# Side-chain chemistry at a nanobody interface with an XkdX family protein

A surface that mixes aromatic rings, aliphatic side chains and basic residues asks a binder to bury nonpolar groups without depriving nearby polar groups of partners. Such a site, formed by helices and loops of an XkdX family protein from Clostridia, was the target of the nanobody examined here. All structures and binding effects described were predicted by computation, and none was measured.

Target sequence: MAKAKEVTEAVDTSAEETIQEEVQHSDWFYKVKDYYDTKRWNLVMVKNAVKKDKITEEEYEEITGRKYKA

Starting nanobody: QVQLVESGGALVQPGGSLRLSCAASGFTFSNAFMRWYRQAPGKEREWVAGIMPGGGYTSYEDSVEGRFTISRDDARNTVYLQMNSLKPEDTAVYYCAADDFSKPPEESEYWGQGTQVTVSS

Modelled complex:
């Protein structure tokens, strides 16, 4: 599992916490989400991004609020 | 070296039809999400239509759905916008754009220079 980096030094006195790992998303997740949220992509286009391995099924559900059906 | 070159813009009367073309080179067209945007004077650029790689999935802005059809010809690296039932409100510069899915998302986007469509009596 990869970890996102951080602001490492700025503030801290080591109150840094990585108690909870950041969620790791696929490279295309944020761009697909933006397209969906702004209505540039409809549901079937987000589903196609899963079929093309650009986002995962779980990411489809996170973006659309719907269960993924193959 | 990527190029997107739009053509087909013209002056047409309301109710008329027009077909725009966008010829692409310098990237993997068959893996690209292709799209049309438009910008009228004094307004922000707005989404018009998009088509996924393979051509099976499209989306349209509400005001053009049913009147405009986006299509693609991967053998000629060209995307089209067929515009029917044109209205004065469709007057704008139309831009072709691409997202090449074979690239990282930060390096995937390309834009053309635009073609003018004017709908006026």
């Amino acid at each position: 599992m990869a970890k996102a980096k951080e602001v490492t030094e700025a503030v801290d006195t080591s109150a840094e916490e990585t108690i909870q790992e950041e969620v790791q998303h696929s490279d295309w997740f944020y761009k697909v989400k933006d397209y969906y949220d702004t209505k540039r992509w409809n549901l079937v286009m987000v589903k196609n991004a899963v079929k093309k391995d650009k986002i995962t099924e779980e990411e489809y559900e996170e973006i659309t609020g719907r269960k993924y059906k193959a | 070296q990527v190029q997107l070159v739009e053509s087909g813009g013209a002056l047409v009367q309301p109710g008329g039809s027009l077909r725009l073309s966008c010829a692409a080179s310098g990237f993997t067209f068959s893996n690209a999400f292709m799209r049309w945007y438009r910008q009228a004077p004094g307004k922000e650029r707005e989404w018009v239509a998009g088509i996924m790689p393979g051509g099976g999935y499209t989306s349209y802005e509400d005001s053009v759905e049913g009147r405009f059809t986006i299509s693609r010809d991967d053998a000629r690296n060209t995307v089209y916008l067929q515009m029917n039932s044109l209205k004065p409100e469709d007057t704008a510069v139309y831009y072709c754009a691409a997202d090449d899915f074979s690239k990282p998302p930060e390096e995937s986007e390309y834009w053309g220079q635009g073609t003018q469509v004017t709908v006026s009596s």

In the starting model, binder Phe33 in CDR1 lay against target Tyr35, Trp41 and Met45. CDR2 covered the target around Val44, Met45 and Asn48, CDR3 gathered around target Trp28 and Lys31, and the framework met target Arg40. Each variant was made from, and compared with, the incumbent, meaning the best design so far. All mutations were in the binder.

## 1. Asn31Asp and Phe33Gly

Combining Asn31Asp with Phe33Gly in CDR1 was expected to hurt binding. No reliable pose emerged. Binder Asn31 had made no lasting contact, so removing the ring that met target Tyr35, Trp41 and Met45 was the likelier cause.

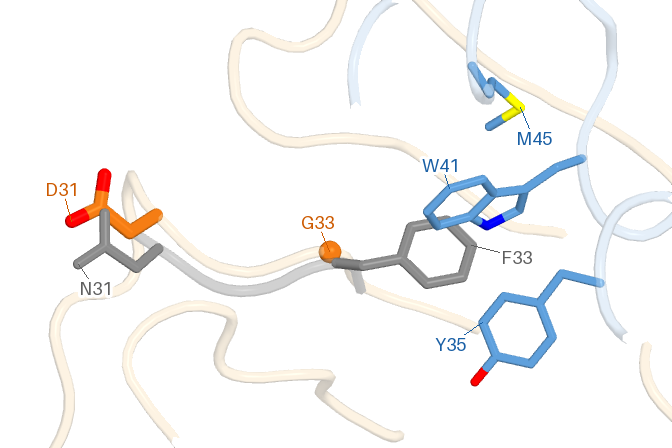
Phe33Gly and Asn31Asp, with old side chains in gray, new ones in orange, and target Tyr35, Trp41 and Met45 in blue. In every panel, a dashed line is a polar contact in that particular model; the description keeps to bonds found in a majority of the models.

## 2. Pro105Asp

Pro105Asp in CDR3 gave a predicted loss. The proline had rested on target Asp27 and Trp28, its backbone hydrogen-bonded to Lys31, whereas the variant could not be placed with confidence. Aspartate may have loosened the loop or repelled target Asp27.

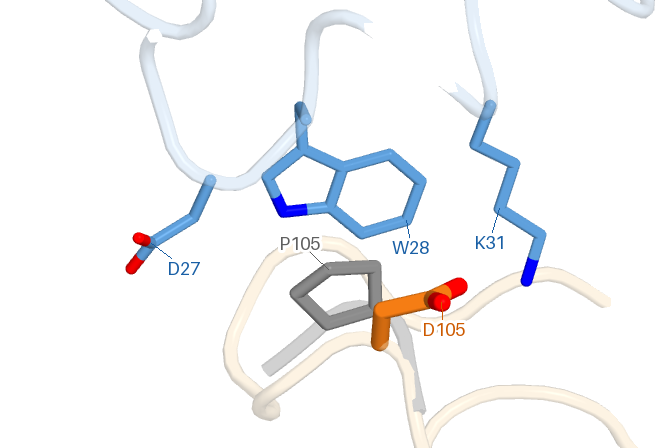
Pro105Asp laid onto the earlier pose, beside target Asp27, Trp28 and Lys31.

## 3. Phe33Tyr

Phe33Tyr was favored by the calculation and became the incumbent. The ring stayed against target Tyr35 and Trp41, gave up Met45 and gained a hydrogen bond to Trp41. Binder Asp99 and the Lys103 backbone also engaged target Trp28, while binder Thr58 lost its backbone bond to target Asn42. The hydroxyl probably helped by adding a polar anchor while preserving aromatic packing.

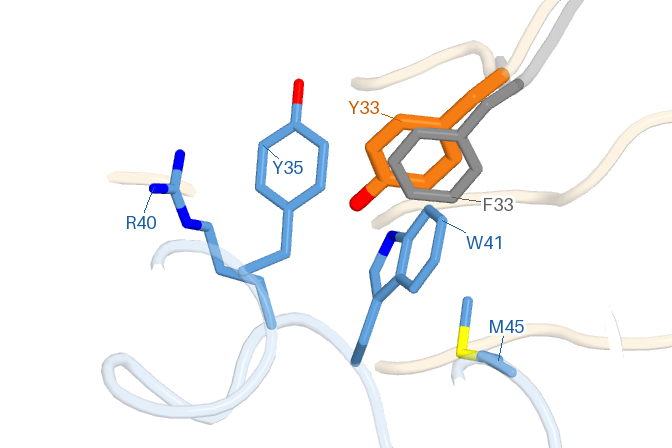
Phe33Tyr with target Tyr35, Arg40, Trp41 and Met45.

## 4. Tyr57Ile and Asp99Phe

The modelled interface deteriorated with Tyr57Ile in CDR2 and Asp99Phe in CDR3. Isoleucine kept the contact with target Val44. Phenylalanine lay against target Trp28, Lys31, Tyr35 and Trp41, but forfeited aspartate's salt bridge to Lys31 and hydrogen bond to Tyr35. Binder Tyr33 also lost its hydrogen bond. Extra packing apparently could not replace these polar links.

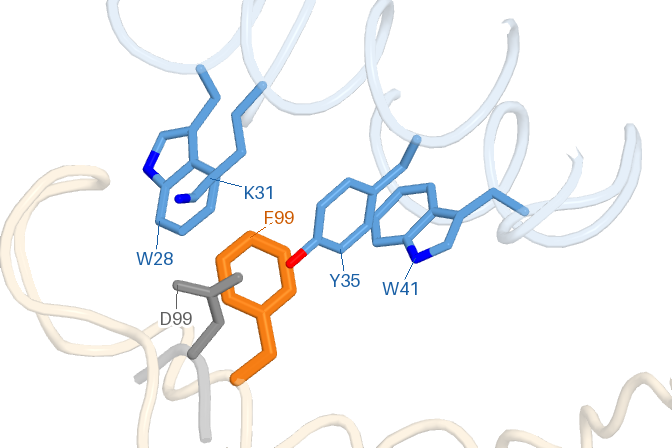
Asp99Phe among target Trp28, Lys31, Tyr35 and Trp41.

## 5. Pro104Tyr and Glu109Gly

The CDR3 variant carrying Pro104Tyr and Glu109Gly was expected to be a weaker binder. Tyrosine leaned on target Asp27, where proline had only grazed Trp28, and glycine abolished the salt bridge to target Lys31. The missing charge pair was a plausible cause, although both mutations could also have made the loop more flexible.

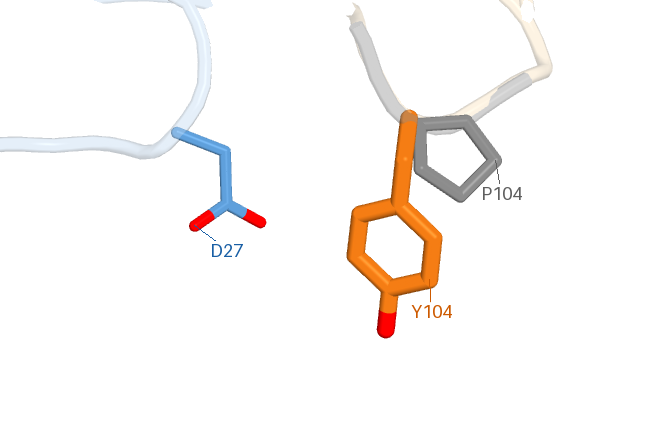
Pro104Tyr beside target Asp27.

## 6. Tyr33Ile and Tyr57Ile

The calculation disfavored Tyr33Ile with Tyr57Ile. In a shifted pose, binder Ile33 touched target Trp41 and Met45 but lacked tyrosine's hydrogen bond and its contact with target Tyr35. Binder Ile57 scarcely reached target Val44. Despite some new contacts elsewhere, binder Arg35 and Tyr37 lost their hydrogen bonds, suggesting that the smaller, branched side chains seated the nanobody less well.

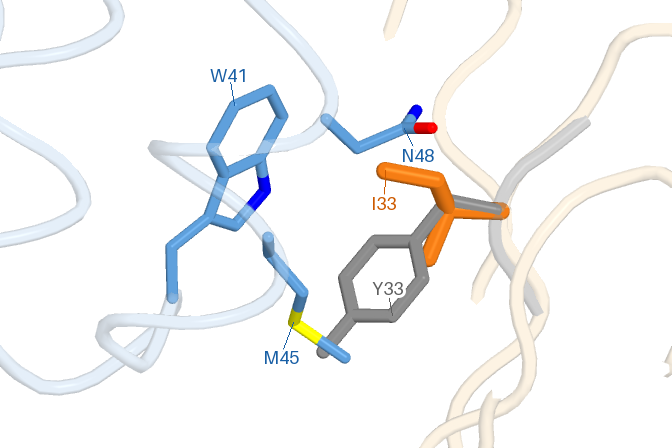
Tyr33Ile near target Trp41, Met45 and Asn48, with the old binder laid onto the new pose.

## 7. Tyr33Gln and Phe101Gln

Tyr33Gln with Phe101Gln produced a large predicted loss. No dependable pose remained. Both rings had pressed on target Trp41, with binder Tyr33 also covering target Tyr35 and binder Phe101, in CDR3, covering target Trp28. Flexible, polar glutamines were presumably poor partners for this aromatic patch.

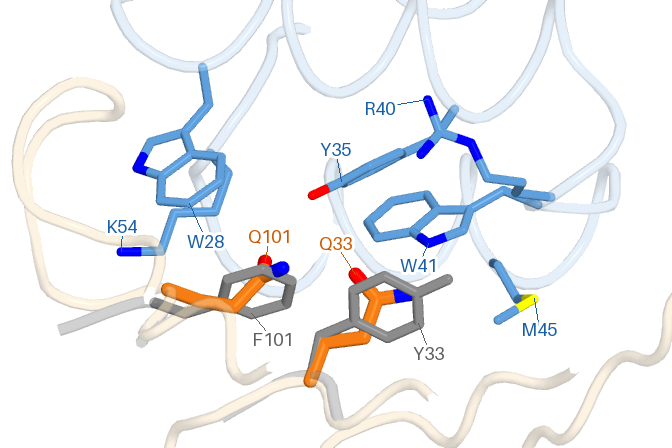
Tyr33Gln and Phe101Gln laid onto the earlier pose, near target Trp28, Tyr35, Trp41 and Lys54.

## 8. Tyr33Phe and Glu106Asp

The reversion Tyr33Phe, accompanied by Glu106Asp in CDR3, was expected to hurt. Phenylalanine recovered target Met45 but lost the hydrogen bond to Trp41, and binder Asp99 no longer lay against target Trp28. Neither acid at binder position 106 held a contact, so the result again pointed to the hydroxyl.

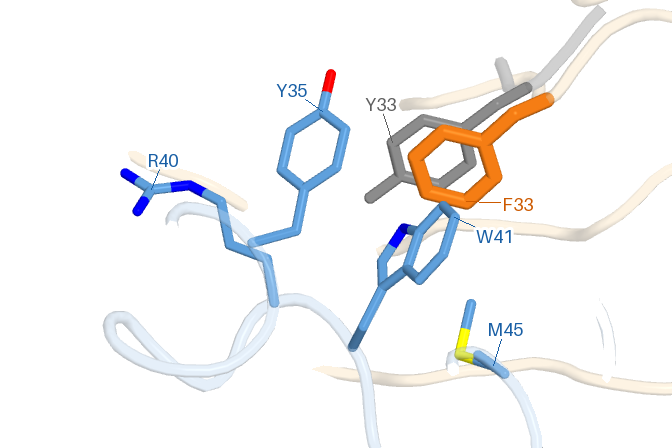
Tyr33Phe with target Tyr35, Arg40, Trp41 and Met45.

## 9. Glu109Lys

Glu109Lys was strongly disfavored by the calculation. Glutamate had formed a salt bridge with target Lys31, and the lysine variant found no convincing placement. Reversing the charge probably turned attraction into repulsion.

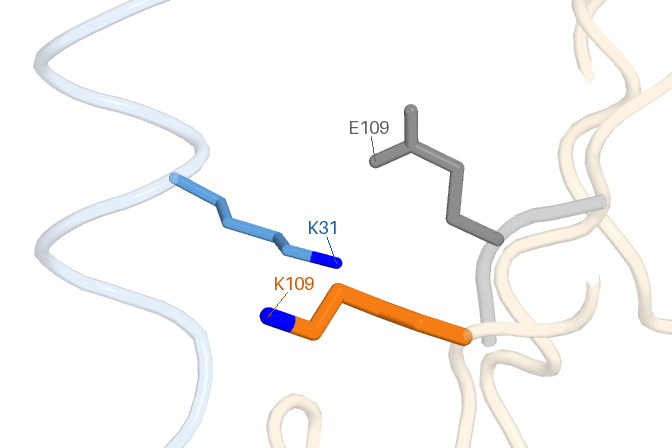
Glu109Lys with target Lys31.

## 10. Met52Tyr and Pro104Leu

With Met52Tyr and Pro104Leu, the nanobody was expected to be a much weaker binder. Its pose became uncertain. Binder Met52 in CDR2 had fitted against target Trp41, Met45 and Asn48, while binder Pro104 had only brushed target Trp28. A rigid ring may not have fitted methionine's space, though neither mutation was tested alone.

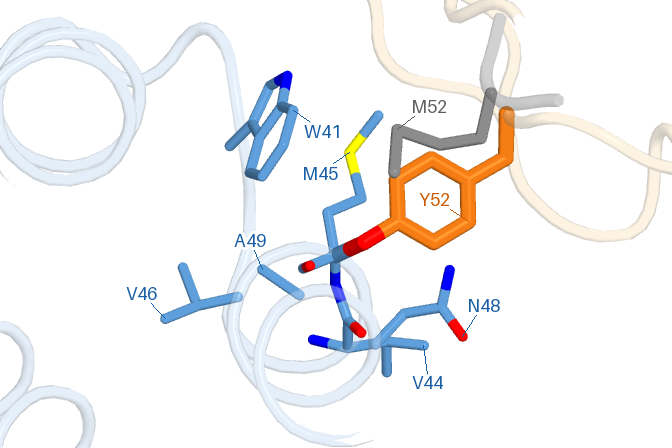
Met52Tyr near target Trp41, Val44, Met45 and Asn48.

## 11. Tyr33Arg

A large predicted loss followed Tyr33Arg. Tyrosine's packing against target Tyr35 and Trp41, and its hydrogen bond, gave way to an unreliable pose. Arginine can donate hydrogen bonds too, but its charge and length probably suited this aromatic patch near target Arg40 poorly.

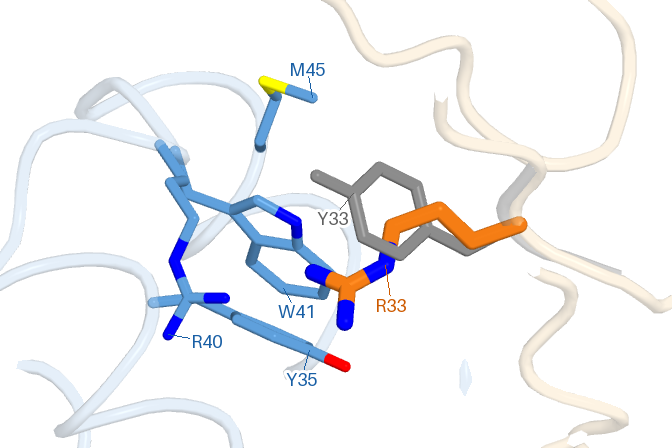
Tyr33Arg laid onto the earlier pose, with target Tyr35, Arg40, Trp41 and Met45.

## 12. Asn31Asp and Tyr57Met

The modelled interface improved with Asn31Asp and Tyr57Met, and both were carried forward. The incumbent's tyrosine had touched only target Val44, whereas methionine also reached Met45 and Asn48. Binder position 31 remained without a stable contact, and binder Lys103 lost its backbone bond to target Trp28. Methionine's flexible fit along the helix was the likelier explanation, although it was not isolated.

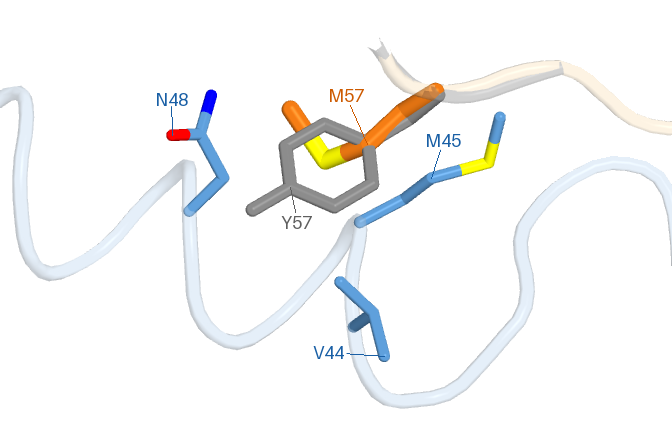
Tyr57Met with target Val44, Met45 and Asn48.

## 13. Tyr33Phe and Phe101Tyr

Pairing Tyr33Phe with Phe101Tyr was expected to hurt severely. Binder position 33 again lost its hydrogen bond to target Trp41, and binder Asp99 lost its packing against target Lys31. Binder Tyr101 kept phenylalanine's contacts and added packing against target Lys54. The contacts did not fully explain so large a decline.

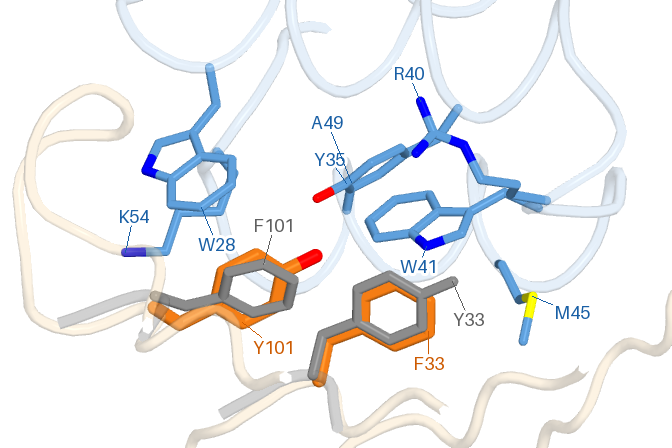
Tyr33Phe and Phe101Tyr near target Trp28, Tyr35, Trp41 and Lys54.

## 14. Pro105Trp

Pro105Trp made the modelled interface deteriorate sharply. Tryptophan still met target Asp27 and Trp28, but the backbone hydrogen bond to target Lys31 disappeared, as did binder Asp99's packing against that lysine. A restored backbone bond from binder Lys103 to target Trp28 did not compensate. Since aspartate had also fared poorly here, proline probably served to shape the loop.

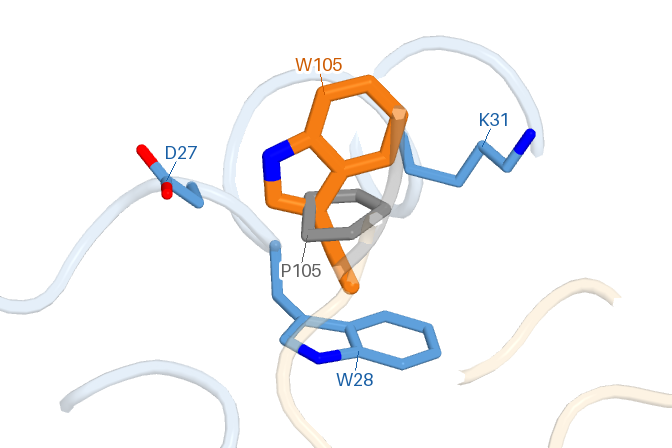
Pro105Trp beside target Asp27, Trp28 and Lys31.

## 15. Ser30Arg and Asp31Leu

Ser30Arg and Asp31Leu in CDR1 were together disfavored by the calculation. Neither position engaged the target consistently before or after, so the contacts offered no explanation. A more positive binder may have been less suited to this basic site.

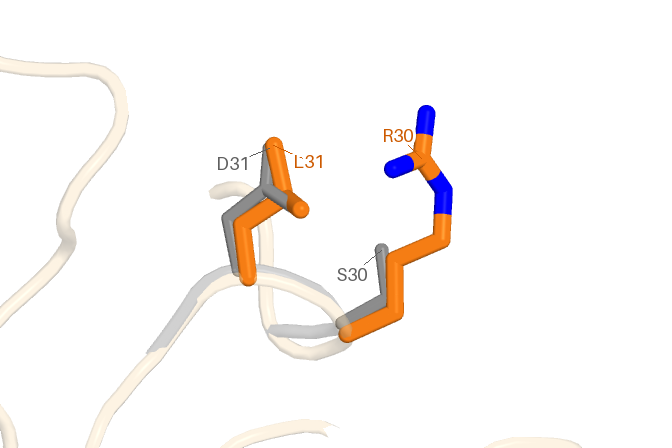
Ser30Arg and Asp31Leu, with no target residue close enough to be drawn.

## 16. Met57His

Met57His was expected to yield a weaker binder. Histidine retained target Val44 but lost Met45 and Asn48, although binder Met52 picked up the latter. A polar, rigid ring seemed less able than methionine to follow the helix surface.

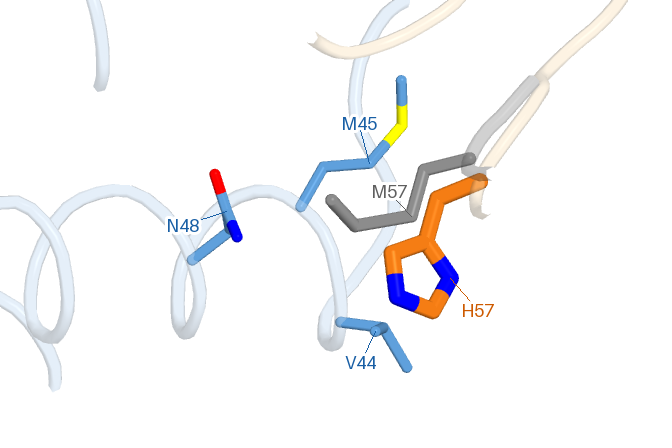
Met57His with target Val44, Met45 and Asn48.

## 17. Ser30Arg and Met57Tyr

Ser30Arg with Met57Tyr brought a predicted loss. Tyrosine reached target Val44 and Asn48 but missed Met45, and binder Asp99 lost packing against target Lys31. The arginine found no lasting partner. Reduced packing may have mattered, but Ser30Arg, also present in the disfavored variant 15, could have contributed.

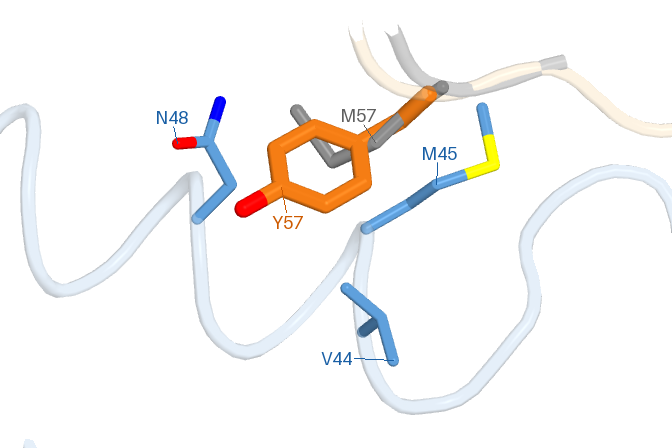
Met57Tyr with target Val44, Met45 and Asn48.

## 18. Met57Tyr and Phe101Met

Met57Tyr with Phe101Met left predicted binding about unchanged, and the incumbent was retained. Tyrosine again missed target Met45. Binder Met101 preserved the packing against target Trp28 and Trp41 and the backbone bond to target Lys54, and now also rested against that lysine. Methionine thus appeared tolerable here and may have offset a cost at binder position 57.

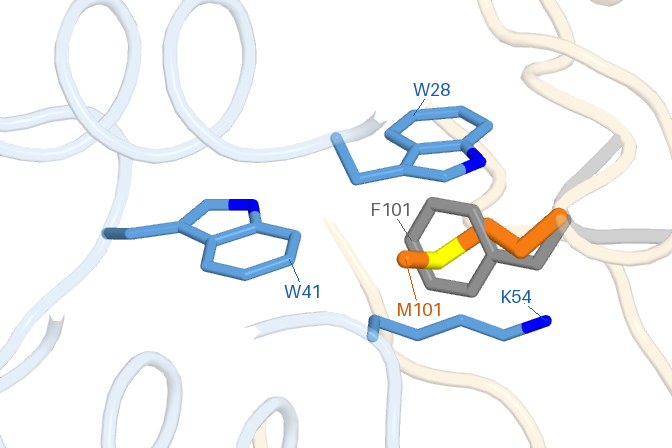
Phe101Met with target Trp28, Trp41 and Lys54.

## 19. Ser59Lys and Glu109Asp

Ser59Lys in CDR2 and Glu109Asp in CDR3 gave a predicted gain, and both were kept. Serine had touched target Met45 and hydrogen-bonded to the Arg40 backbone. Lysine instead bonded to the backbone of target Lys39 and stretched along Lys39, Arg40, Trp41, Asn42 and Met45. Binder Asp109 formed a salt bridge with target Lys31, which the incumbent's glutamate had by then only skimmed. Either change, or both, could have helped.

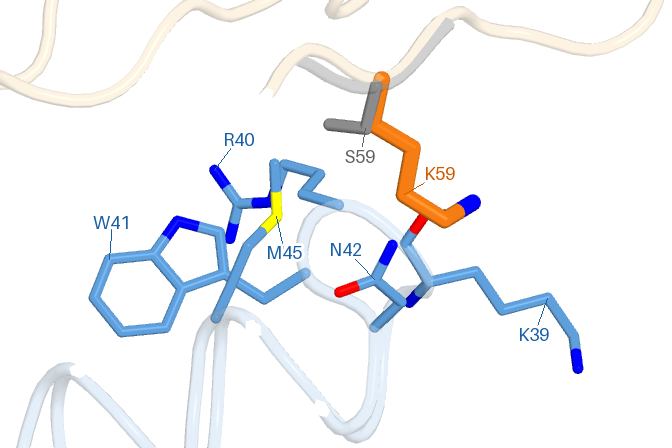
Ser59Lys with target Lys39, Arg40, Trp41, Asn42 and Met45.

## The resulting design and the preferences of the site

Variant 19 was the best overall, carrying Asn31Asp, Phe33Tyr, Tyr57Met, Ser59Lys and Glu109Asp. It was expected to be a much stronger binder than the starting nanobody, although its interface was predicted with only moderate confidence.

Final nanobody: QVQLVESGGALVQPGGSLRLSCAASGFTFSDAYMRWYRQAPGKEREWVAGIMPGGGMTKYEDSVEGRFTISRDDARNTVYLQMNSLKPEDTAVYYCAADDFSKPPEESDYWGQGTQVTVSS

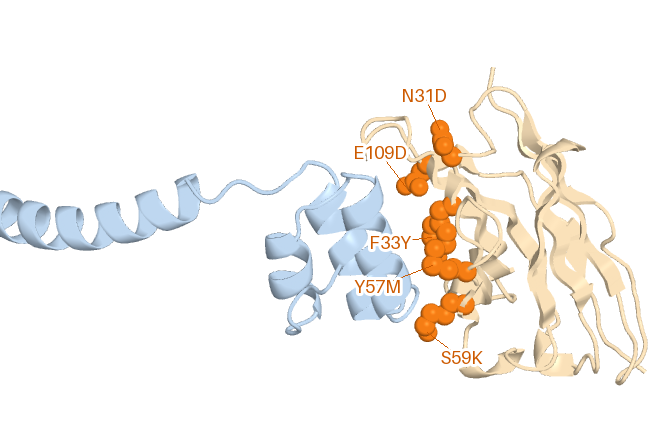
The final complex, with the target in pale blue, the binder in pale orange and the mutated side chains as orange spheres.

At the target's aromatic patch, the predictions favored tyrosine at binder position 33, which combined a ring with a hydrogen bond to target Trp41, and a nonpolar side chain at binder position 101, either phenylalanine or perhaps methionine. Around target Met45 they favored flexible methionines at binder positions 52 and 57. The long lysine at 59 was favored too, though only tested alongside Glu109Asp. Target Lys31 was best served by acids at binder positions 99 and 109, with proline retained at 105.

On the binder, the calculations argued against losing the ring or hydroxyl at 33, replacing Pro105, placing histidine at 57 or putting a positive charge at 109. Paired mutations suggested, less firmly, avoiding rings at 52 and 99, glutamine or tyrosine at 101, and a more positive CDR1.